Q: Which surface of the target, an antenna protein, does this nanobody cover?

The target sequence is: MTTDFEDYIIGHWTNKSQAQSNPHHFVSVEIIWKRHEEGYQSMNYKRAEGPDYFYRKKNHKFVQISDTEVLVENYHLDWTRHEDCDILFTFDGHAWHGQLACPGKCYGYRGDRVVSEIHAYGDKLHTMDQGYDIKTGELVWGSEQLYKFTRMGE

The starting nanobody is: EVKLVESGGGLVQPGGSLRLSCAASGFTVSHYEMGWYRQTPGKQRDLVADIDVLGYKRYGDSVKGRFTISRDNTKNTVYLQMNSLKPEDTAVYYCARIDDDDRDITTYWGQGTQVTVSS

Predicted starting complex, target first:
Amino acid sequence: MTTDFEDYIIGHWTNKSQAQSNPHHFVSVEIIWKRHEEGYQSMNYKRAEGPDYFYRKKNHKFVQISDTEVLVENYHLDWTRHEDCDILFTFDGHAWHGQLACPGKCYGYRGDRVVSEIHAYGDKLHTMDQGYDIKTGELVWGSEQLYKFTRMGE
Amino acid sequence: EVKLVESGGGLVQPGGSLRLSCAASGFTVSHYEMGWYRQTPGKQRDLVADIDVLGYKRYGDSVKGRFTISRDNTKNTVYLQMNSLKPEDTAVYYCARIDDDDRDITTYWGQGTQVTVSS
Repeated sequence: MTTDFEDYIIGHWTNKSQAQSNPHHFVSVEIIWKRHEEGYQSMNYKRAEGPDYFYRKKNHKFVQISDTEVLVENYHLDWTRHEDCDILFTFDGHAWHGQLACPGKCYGYRGDRVVSEIHAYGDKLHTMDQGYDIKTGELVWGSEQLYKFTRMGE
Repeated sequence: EVKLVESGGGLVQPGGSLRLSCAASGFTVSHYEMGWYRQTPGKQRDLVADIDVLGYKRYGDSVKGRFTISRDNTKNTVYLQMNSLKPEDTAVYYCARIDDDDRDITTYWGQGTQVTVSS
């Protein structure tokens, strides 16, 4: 089993089993992480709609900080930086665990404060993304439970 | 061609209710973020409610608890249920499709429908 961060992230991911078992709490979605130009690209779309109707698409660079730390820089599709939205991943011996490098400073296009949590196990990818209204502190989008992805079959 | 047609506006007394409809053509409403905005003369359009691709809903502070956004994918239509209407809710209401292509945000607007809350 490799500890190379890329090997834990790159692939085609689905939460189909989770969404089928708990459709009131989870939408059935897919995520594609792939190499793209000078770095990487992630794309999220609803399984029913297909990749032509993605709801999130970002460019990324992976910056090795240490043997057990990787900074994932987030970029717009034109390779300009999405300010203060980097994710710092730390390896615990089994999995890479990611959280915002600068908590409280990442904002979505609507001005909401973004919180992001990602856990990459190699064969599983668990995510929780949320947006909060900066005036009220209320959750305005996102799941209160982890989305749990497995790799699409061969 | 993207087309949004609002209906359901009108004159209503304070405390009354209206349901606005936004019939969409040229695209599927579930593929995009959809919203309702309102505008009074001389002011910018303010967010009333939106619903994103995953179904998460957001409301303006002044309408929270009184208004409800929903969509019916079989009718390709977005609704705004407005309850406990106040004179301050008087405005032209616009349906919107918001294309968030990361950095390039494009908004498609309907023609608007007038809502007037008056005794």

A: It covers a patch made mostly of loops and strands. CDR1 meets the target's Lys46, Glu49 and Tyr53, and reaches Tyr109 and Arg110. CDR2 lies over Val27, Lys46, Tyr55, Arg110 and Trp141, while CDR3 meets Tyr109 and the loop around His76. Both chains are numbered sequentially, without an antibody scheme. All structures and binding changes here are computed predictions, not measurements. Each mutant is made from, and compared with, the best design so far, called the reference.

Q: What do S30Q in CDR1 and V53D in CDR2 do together?

A: They are predicted to destabilize the complex severely. Both original residues make backbone hydrogen bonds with the target's Lys46, and Val53 rests against that lysine and the target's Tyr55. The mutant cannot be placed reliably, so its contacts offer no explanation, and neither edit can be blamed alone.

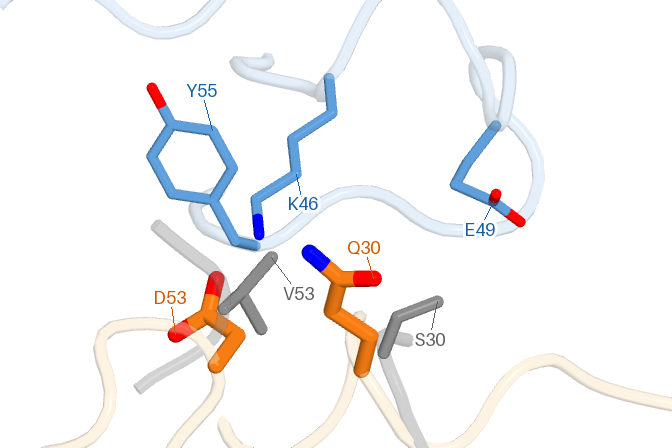
S30Q and V53D are shown with old side chains in gray, new ones in orange, and the target's Lys46, Glu49 and Tyr55 in blue. The close-ups each come from a single predicted structure, whose polar contacts are dashed; the discussion ignores those that don't recur across predictions.

Q: What about D100Y with D101V, in CDR3?

A: The modelled interface improves, and this mutant becomes the reference. Tyr100 lies against the target's Tyr109, as the aspartate does, and position 101 still only grazes the target's Leu77. The binder's Tyr56 loses a hydrogen bond to the target's Gly142 backbone. These contacts don't explain the gain, though shedding charges that are costly to bury may help.

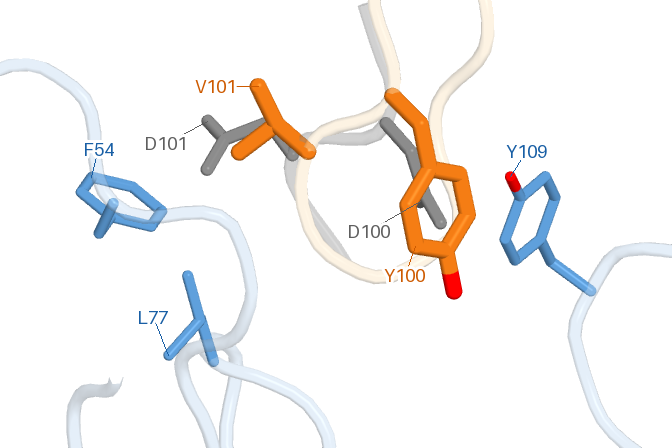
D100Y and D101V appear with the target's Phe54, Leu77 and Tyr109.

Q: How does H31R in CDR1 fare?

A: It is predicted to boost binding and is carried forward. Histidine touches the target's Glu49 and Tyr53 and hydrogen-bonds to the glutamate. Arginine keeps that packing, forms a salt bridge with Glu49 and hydrogen-bonds to Tyr53. Its reach and positive charge probably suit this acidic spot.

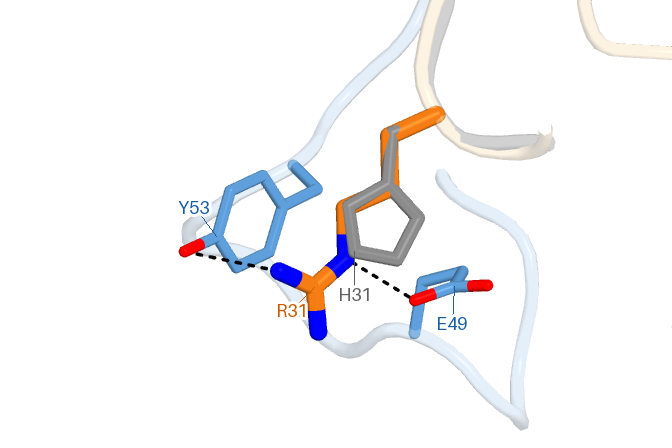
H31R is shown beside the target's Glu49 and Tyr53.

Q: And D102T in CDR3?

A: That is a large predicted loss. Asp102 nestles against the target's His76 and Leu77 and hydrogen-bonds to the leucine's backbone, despite the like charge of nearby Asp78. Threonine only brushes the target's Leu77 and Tyr109. Losing that hold apparently outweighs any relief from repulsion.

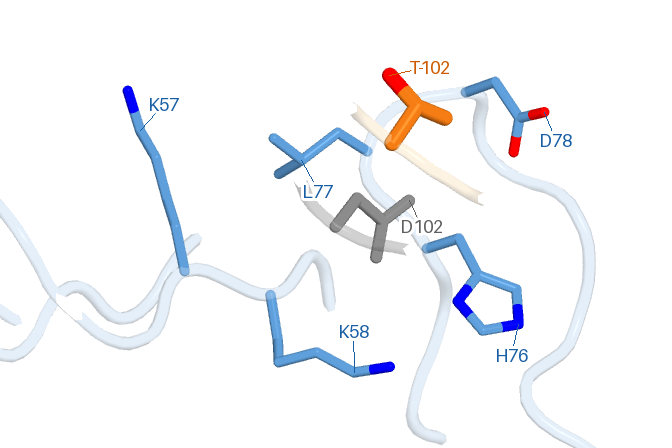
D102T is drawn with the target's Lys58, His76, Leu77 and Asp78.

Q: What happens with R31N?

A: The modelled interface deteriorates. Asparagine still contacts the target's Glu49 and Tyr53, but a hydrogen bond replaces the salt bridge, and the bond to Tyr53 disappears. The binder's Ser30 also loses its hydrogen bond to Glu49. A short, neutral amide seems a poor substitute for arginine.

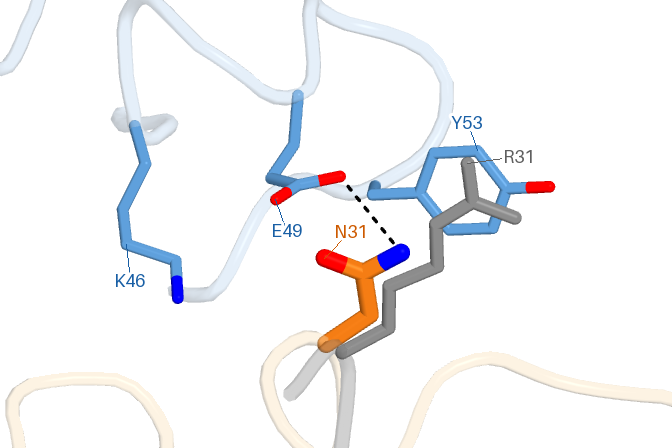
R31N appears with the target's Lys46, Glu49 and Tyr53.

Q: What does R103G do in CDR3?

A: It is computed to be unfavorable. Arg103 leans on the target's His76, forms a salt bridge with Asp78 and hydrogen-bonds to Thr80. Glycine, lacking a side chain, makes no lasting contact and may also loosen the binder's loop.

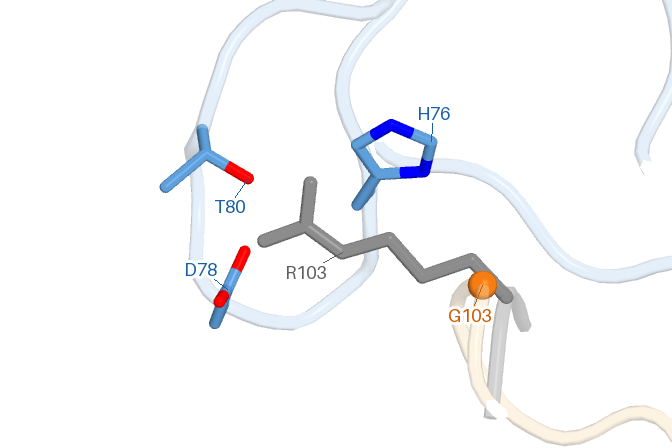
R103G is shown with the target's His76, Asp78 and Thr80.

Q: And Y56R in CDR2?

A: It is predicted to diminish binding sharply. Tyr56 lies across the target's Trp141 and Gly142, whereas arginine meets only the tryptophan. A flat aromatic ring probably fits this loop better than a flexible, charged chain.

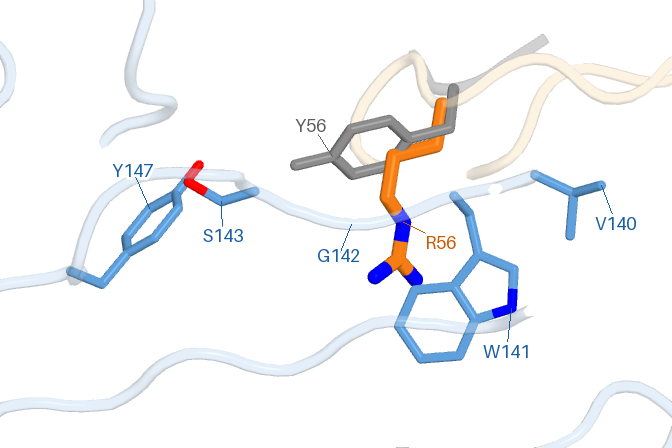
Y56R is drawn beside the target's Trp141, Gly142 and Ser143.

Q: How do E33N in CDR1 and Y100I in CDR3 compare with the reference?

A: Together they are predicted to stabilize the complex, and both are kept. Asn33 gives up the glutamate's salt bridge to the target's Arg110 and has no stable partner, while Ile100 preserves the contact with the target's Tyr109. The binder's Val101 now reaches the target's Phe54, and its Asp102 no longer sits close to the target's Asp78. CDR3 may be better seated, but neither edit can take the credit alone.

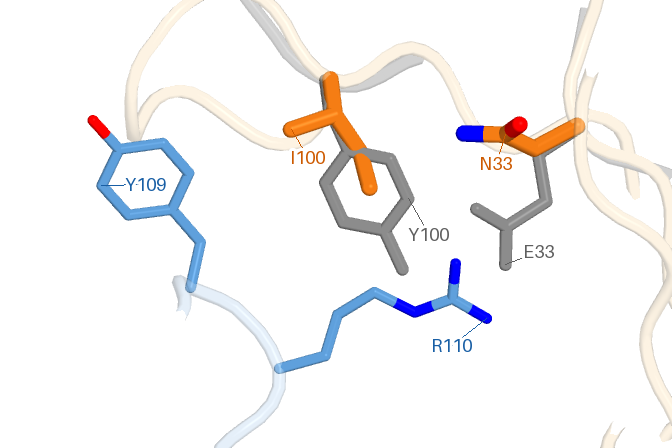
E33N and Y100I appear with the target's Tyr109 and Arg110.

Q: What about S30N with the CDR2 edit L54V?

A: The pair gives a predicted loss. Asn30 retains the backbone bond to the target's Lys46 but lacks serine's hydrogen bond to Glu49. Leu54 spans the target's Val27, Lys46 and Tyr55, while the shorter valine reaches only Tyr55. Either change could be responsible.

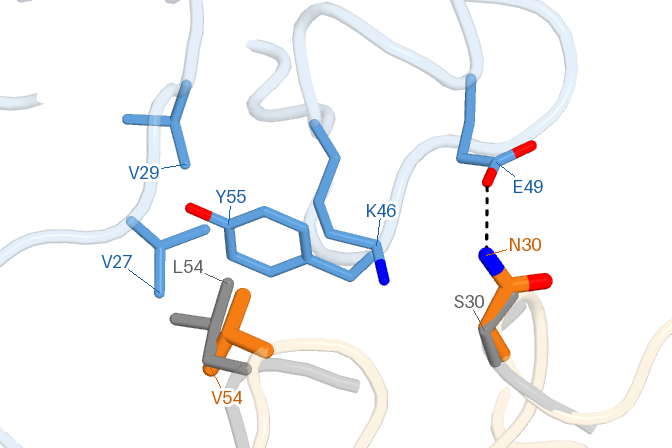
S30N and L54V are shown with the target's Val27, Lys46, Glu49 and Tyr55.

Q: And L54M with R103L?

A: This mutant is computed to be unfavorable. Met54 keeps leucine's contacts and adds the target's Val29. Leu103 stays against the target's His76 but cannot make arginine's polar bonds to Asp78 and Thr80. That is a plausible cause, although the binder's Val53 and Tyr56 also lose contacts, so methionine may contribute.

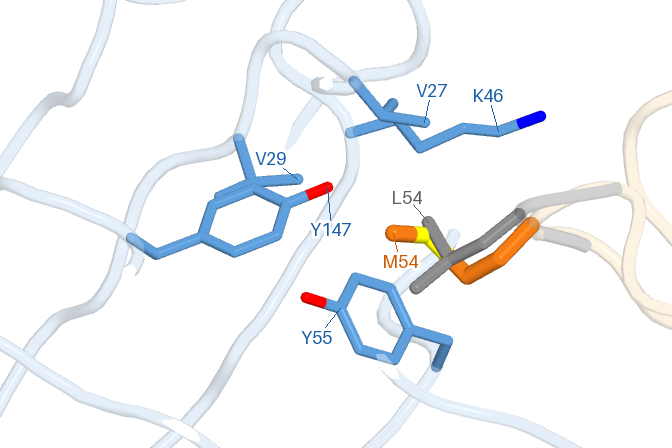
L54M is drawn with the target's Val27, Val29, Lys46 and Tyr55.

Q: What comes of D102Q with I105Y, both in CDR3?

A: The modelled interface deteriorates greatly. In this reference, Asp102 forms a salt bridge with the target's Lys58 and hydrogen-bonds to His76 and the Leu77 backbone. Glutamine holds none of these, and the binder's Arg103 loses its polar bonds too. Tyr105 meets the target's Tyr109 more fully than isoleucine does, apparently without compensating.

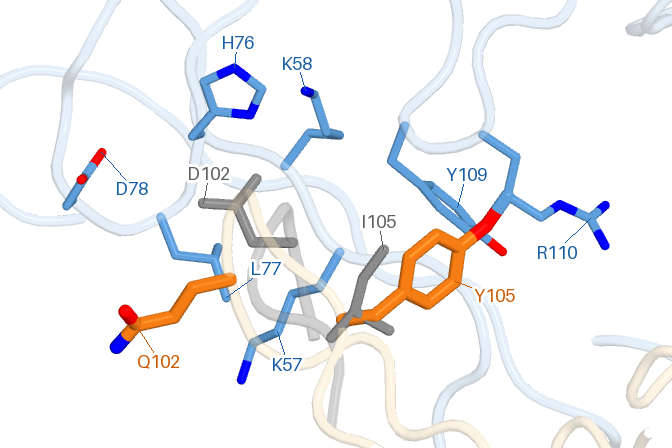
D102Q and I105Y appear with the target's Lys58, His76, Leu77 and Tyr109.

Q: How does R31V fare?

A: It is predicted to diminish binding. Valine still rests against the target's Glu49 and Tyr53 but offers neither arginine's salt bridge nor its hydrogen bond. Alongside histidine and asparagine, it suggests that packing alone cannot match arginine's charge and reach.

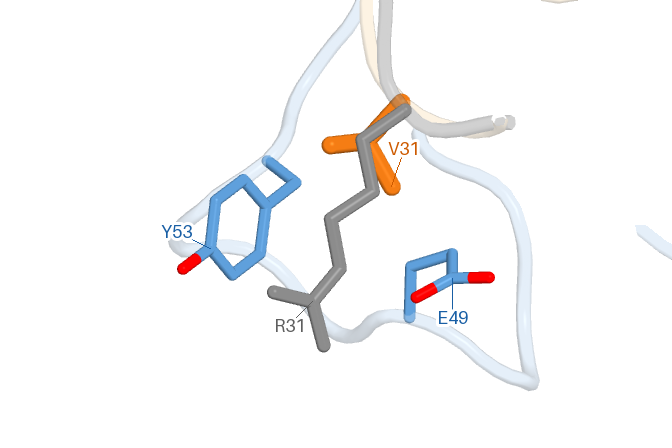
R31V is shown beside the target's Glu49 and Tyr53.

Q: What about R58D in CDR2 with R103K?

A: They are predicted to destabilize the complex. Lys103 preserves arginine's kinds of contact with the target's His76, Asp78 and Thr80. Arg58 lies against the target's Arg110 despite their shared charge, whereas Asp58 touches the target's Val140 and approaches another like charge, Asp133. This points toward position 58, though neither edit is tested alone.

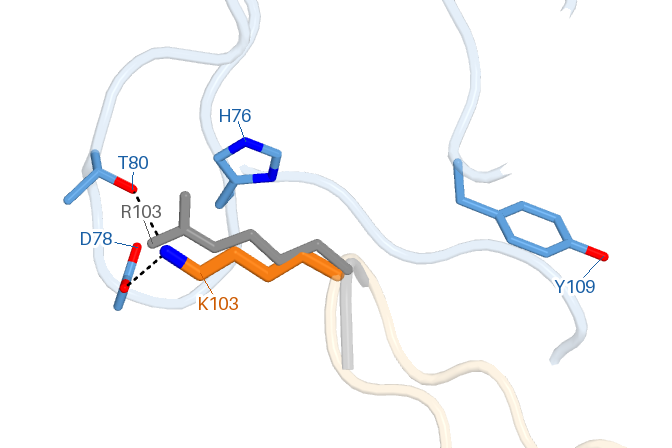
R103K is drawn with the target's His76, Asp78 and Thr80.

Q: And S30R?

A: Predicted binding is essentially unchanged, so the reference stays. The backbone bond to the target's Lys46 persists, and arginine trades serine's hydrogen bond to Glu49 for packing and a salt bridge. The cost of ordering a long side chain may cancel the benefit.

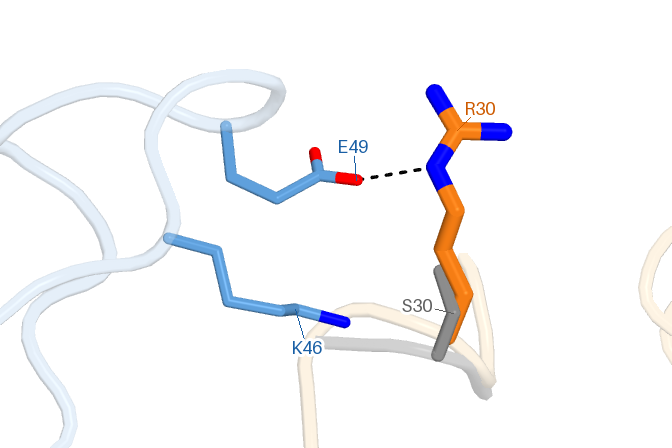
S30R appears beside the target's Lys46 and Glu49.

Q: What does D102Y do?

A: It is computed to be strongly unfavorable. Tyrosine touches the target's Leu77 but loses aspartate's salt bridge to Lys58 and its hydrogen bonds to His76 and the Leu77 backbone. As with threonine and glutamine, the site appears to prefer a compact carboxylate.

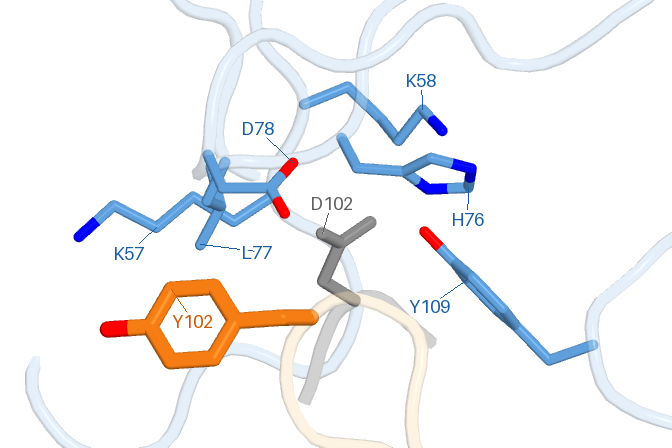
D102Y is shown with the target's Lys58, His76 and Leu77.

Q: What happens with Y56V?

A: A large predicted loss follows. Here Tyr56 covers the target's Trp141 and Gly142 and hydrogen-bonds to the backbone of Gly142 and Ser143. Valine keeps only the tryptophan contact. Like arginine, it probably cannot reproduce the fit of a ring tipped with a hydroxyl.

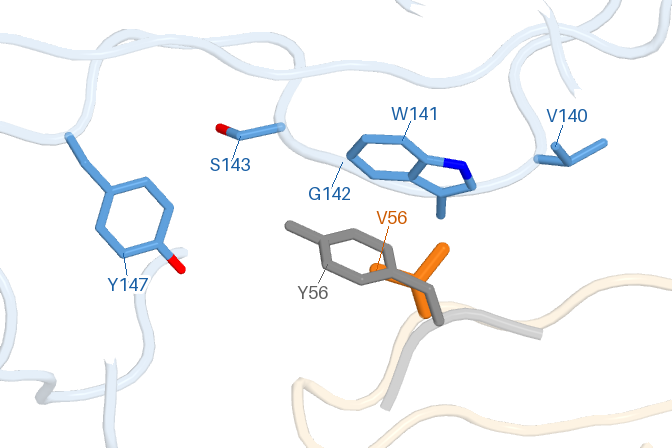
Y56V is drawn with the target's Trp141, Gly142 and Ser143.

Q: And Y32T in CDR1 with V53T?

A: The modelled interface deteriorates. Tyr32 only skims the target's Tyr53, and Thr32 has no consistent contact. Thr53 keeps the backbone bond to the target's Lys46 but loses valine's packing against Lys46 and Tyr55. Since threonine and valine are similar in size, polarity may be the problem, though Y32T could also matter.

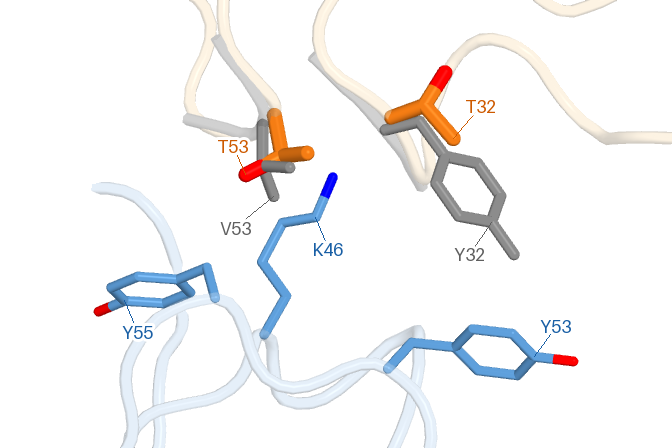
Y32T and V53T appear with the target's Lys46, Tyr53 and Tyr55.

Q: Which design ranks highest overall?

A: The one carrying H31R, E33N, D100I and D101V relative to the start. It shows a large predicted gain, and its interface is modelled with confidence.

Its sequence is: EVKLVESGGGLVQPGGSLRLSCAASGFTVSRYNMGWYRQTPGKQRDLVADIDVLGYKRYGDSVKGRFTISRDNTKNTVYLQMNSLKPEDTAVYYCARIDIVDRDITTYWGQGTQVTVSS

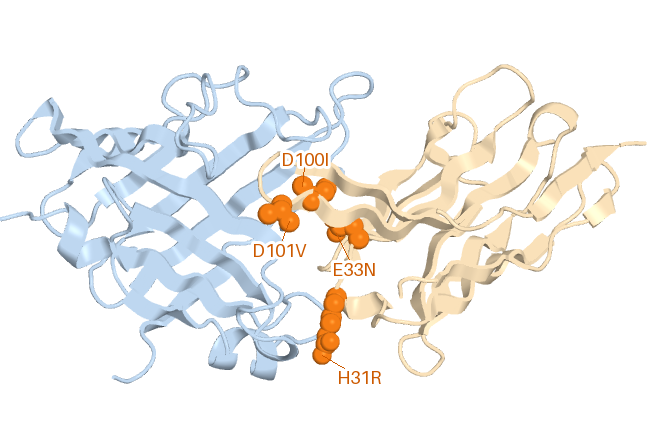
The whole final complex shows the target in pale blue and the binder in pale orange, with side chains that differ from the start as orange spheres.

Q: What does this target want from a binder?

A: The predictions most strongly favor keeping the binder's Asp102, a short acid facing the target's Lys58, His76 and Leu77, and its Tyr56, an aromatic ring against the target's Trp141 loop. Every replacement tried at either position brings a large predicted loss. They also favor arginine at 31, facing the target's Glu49 and Tyr53, and a long positive side chain at 103, facing Asp78 and Thr80.

With less certainty, because the edits come in pairs, they favor nonpolar Val53 and Leu54 over the target's Lys46 and Tyr55, and Ile100 and Val101 against the target's Tyr109 and Phe54. Binder position 30 accepts serine or arginine, and the salt bridge from 33 appears dispensable.

The predictions argue against neutral residues at 102, losing the ring at 56 and removing the positive charge at 31 or 103. More tentatively, they disfavor polar residues at 53, a shorter side chain at 54 and an acid at 58.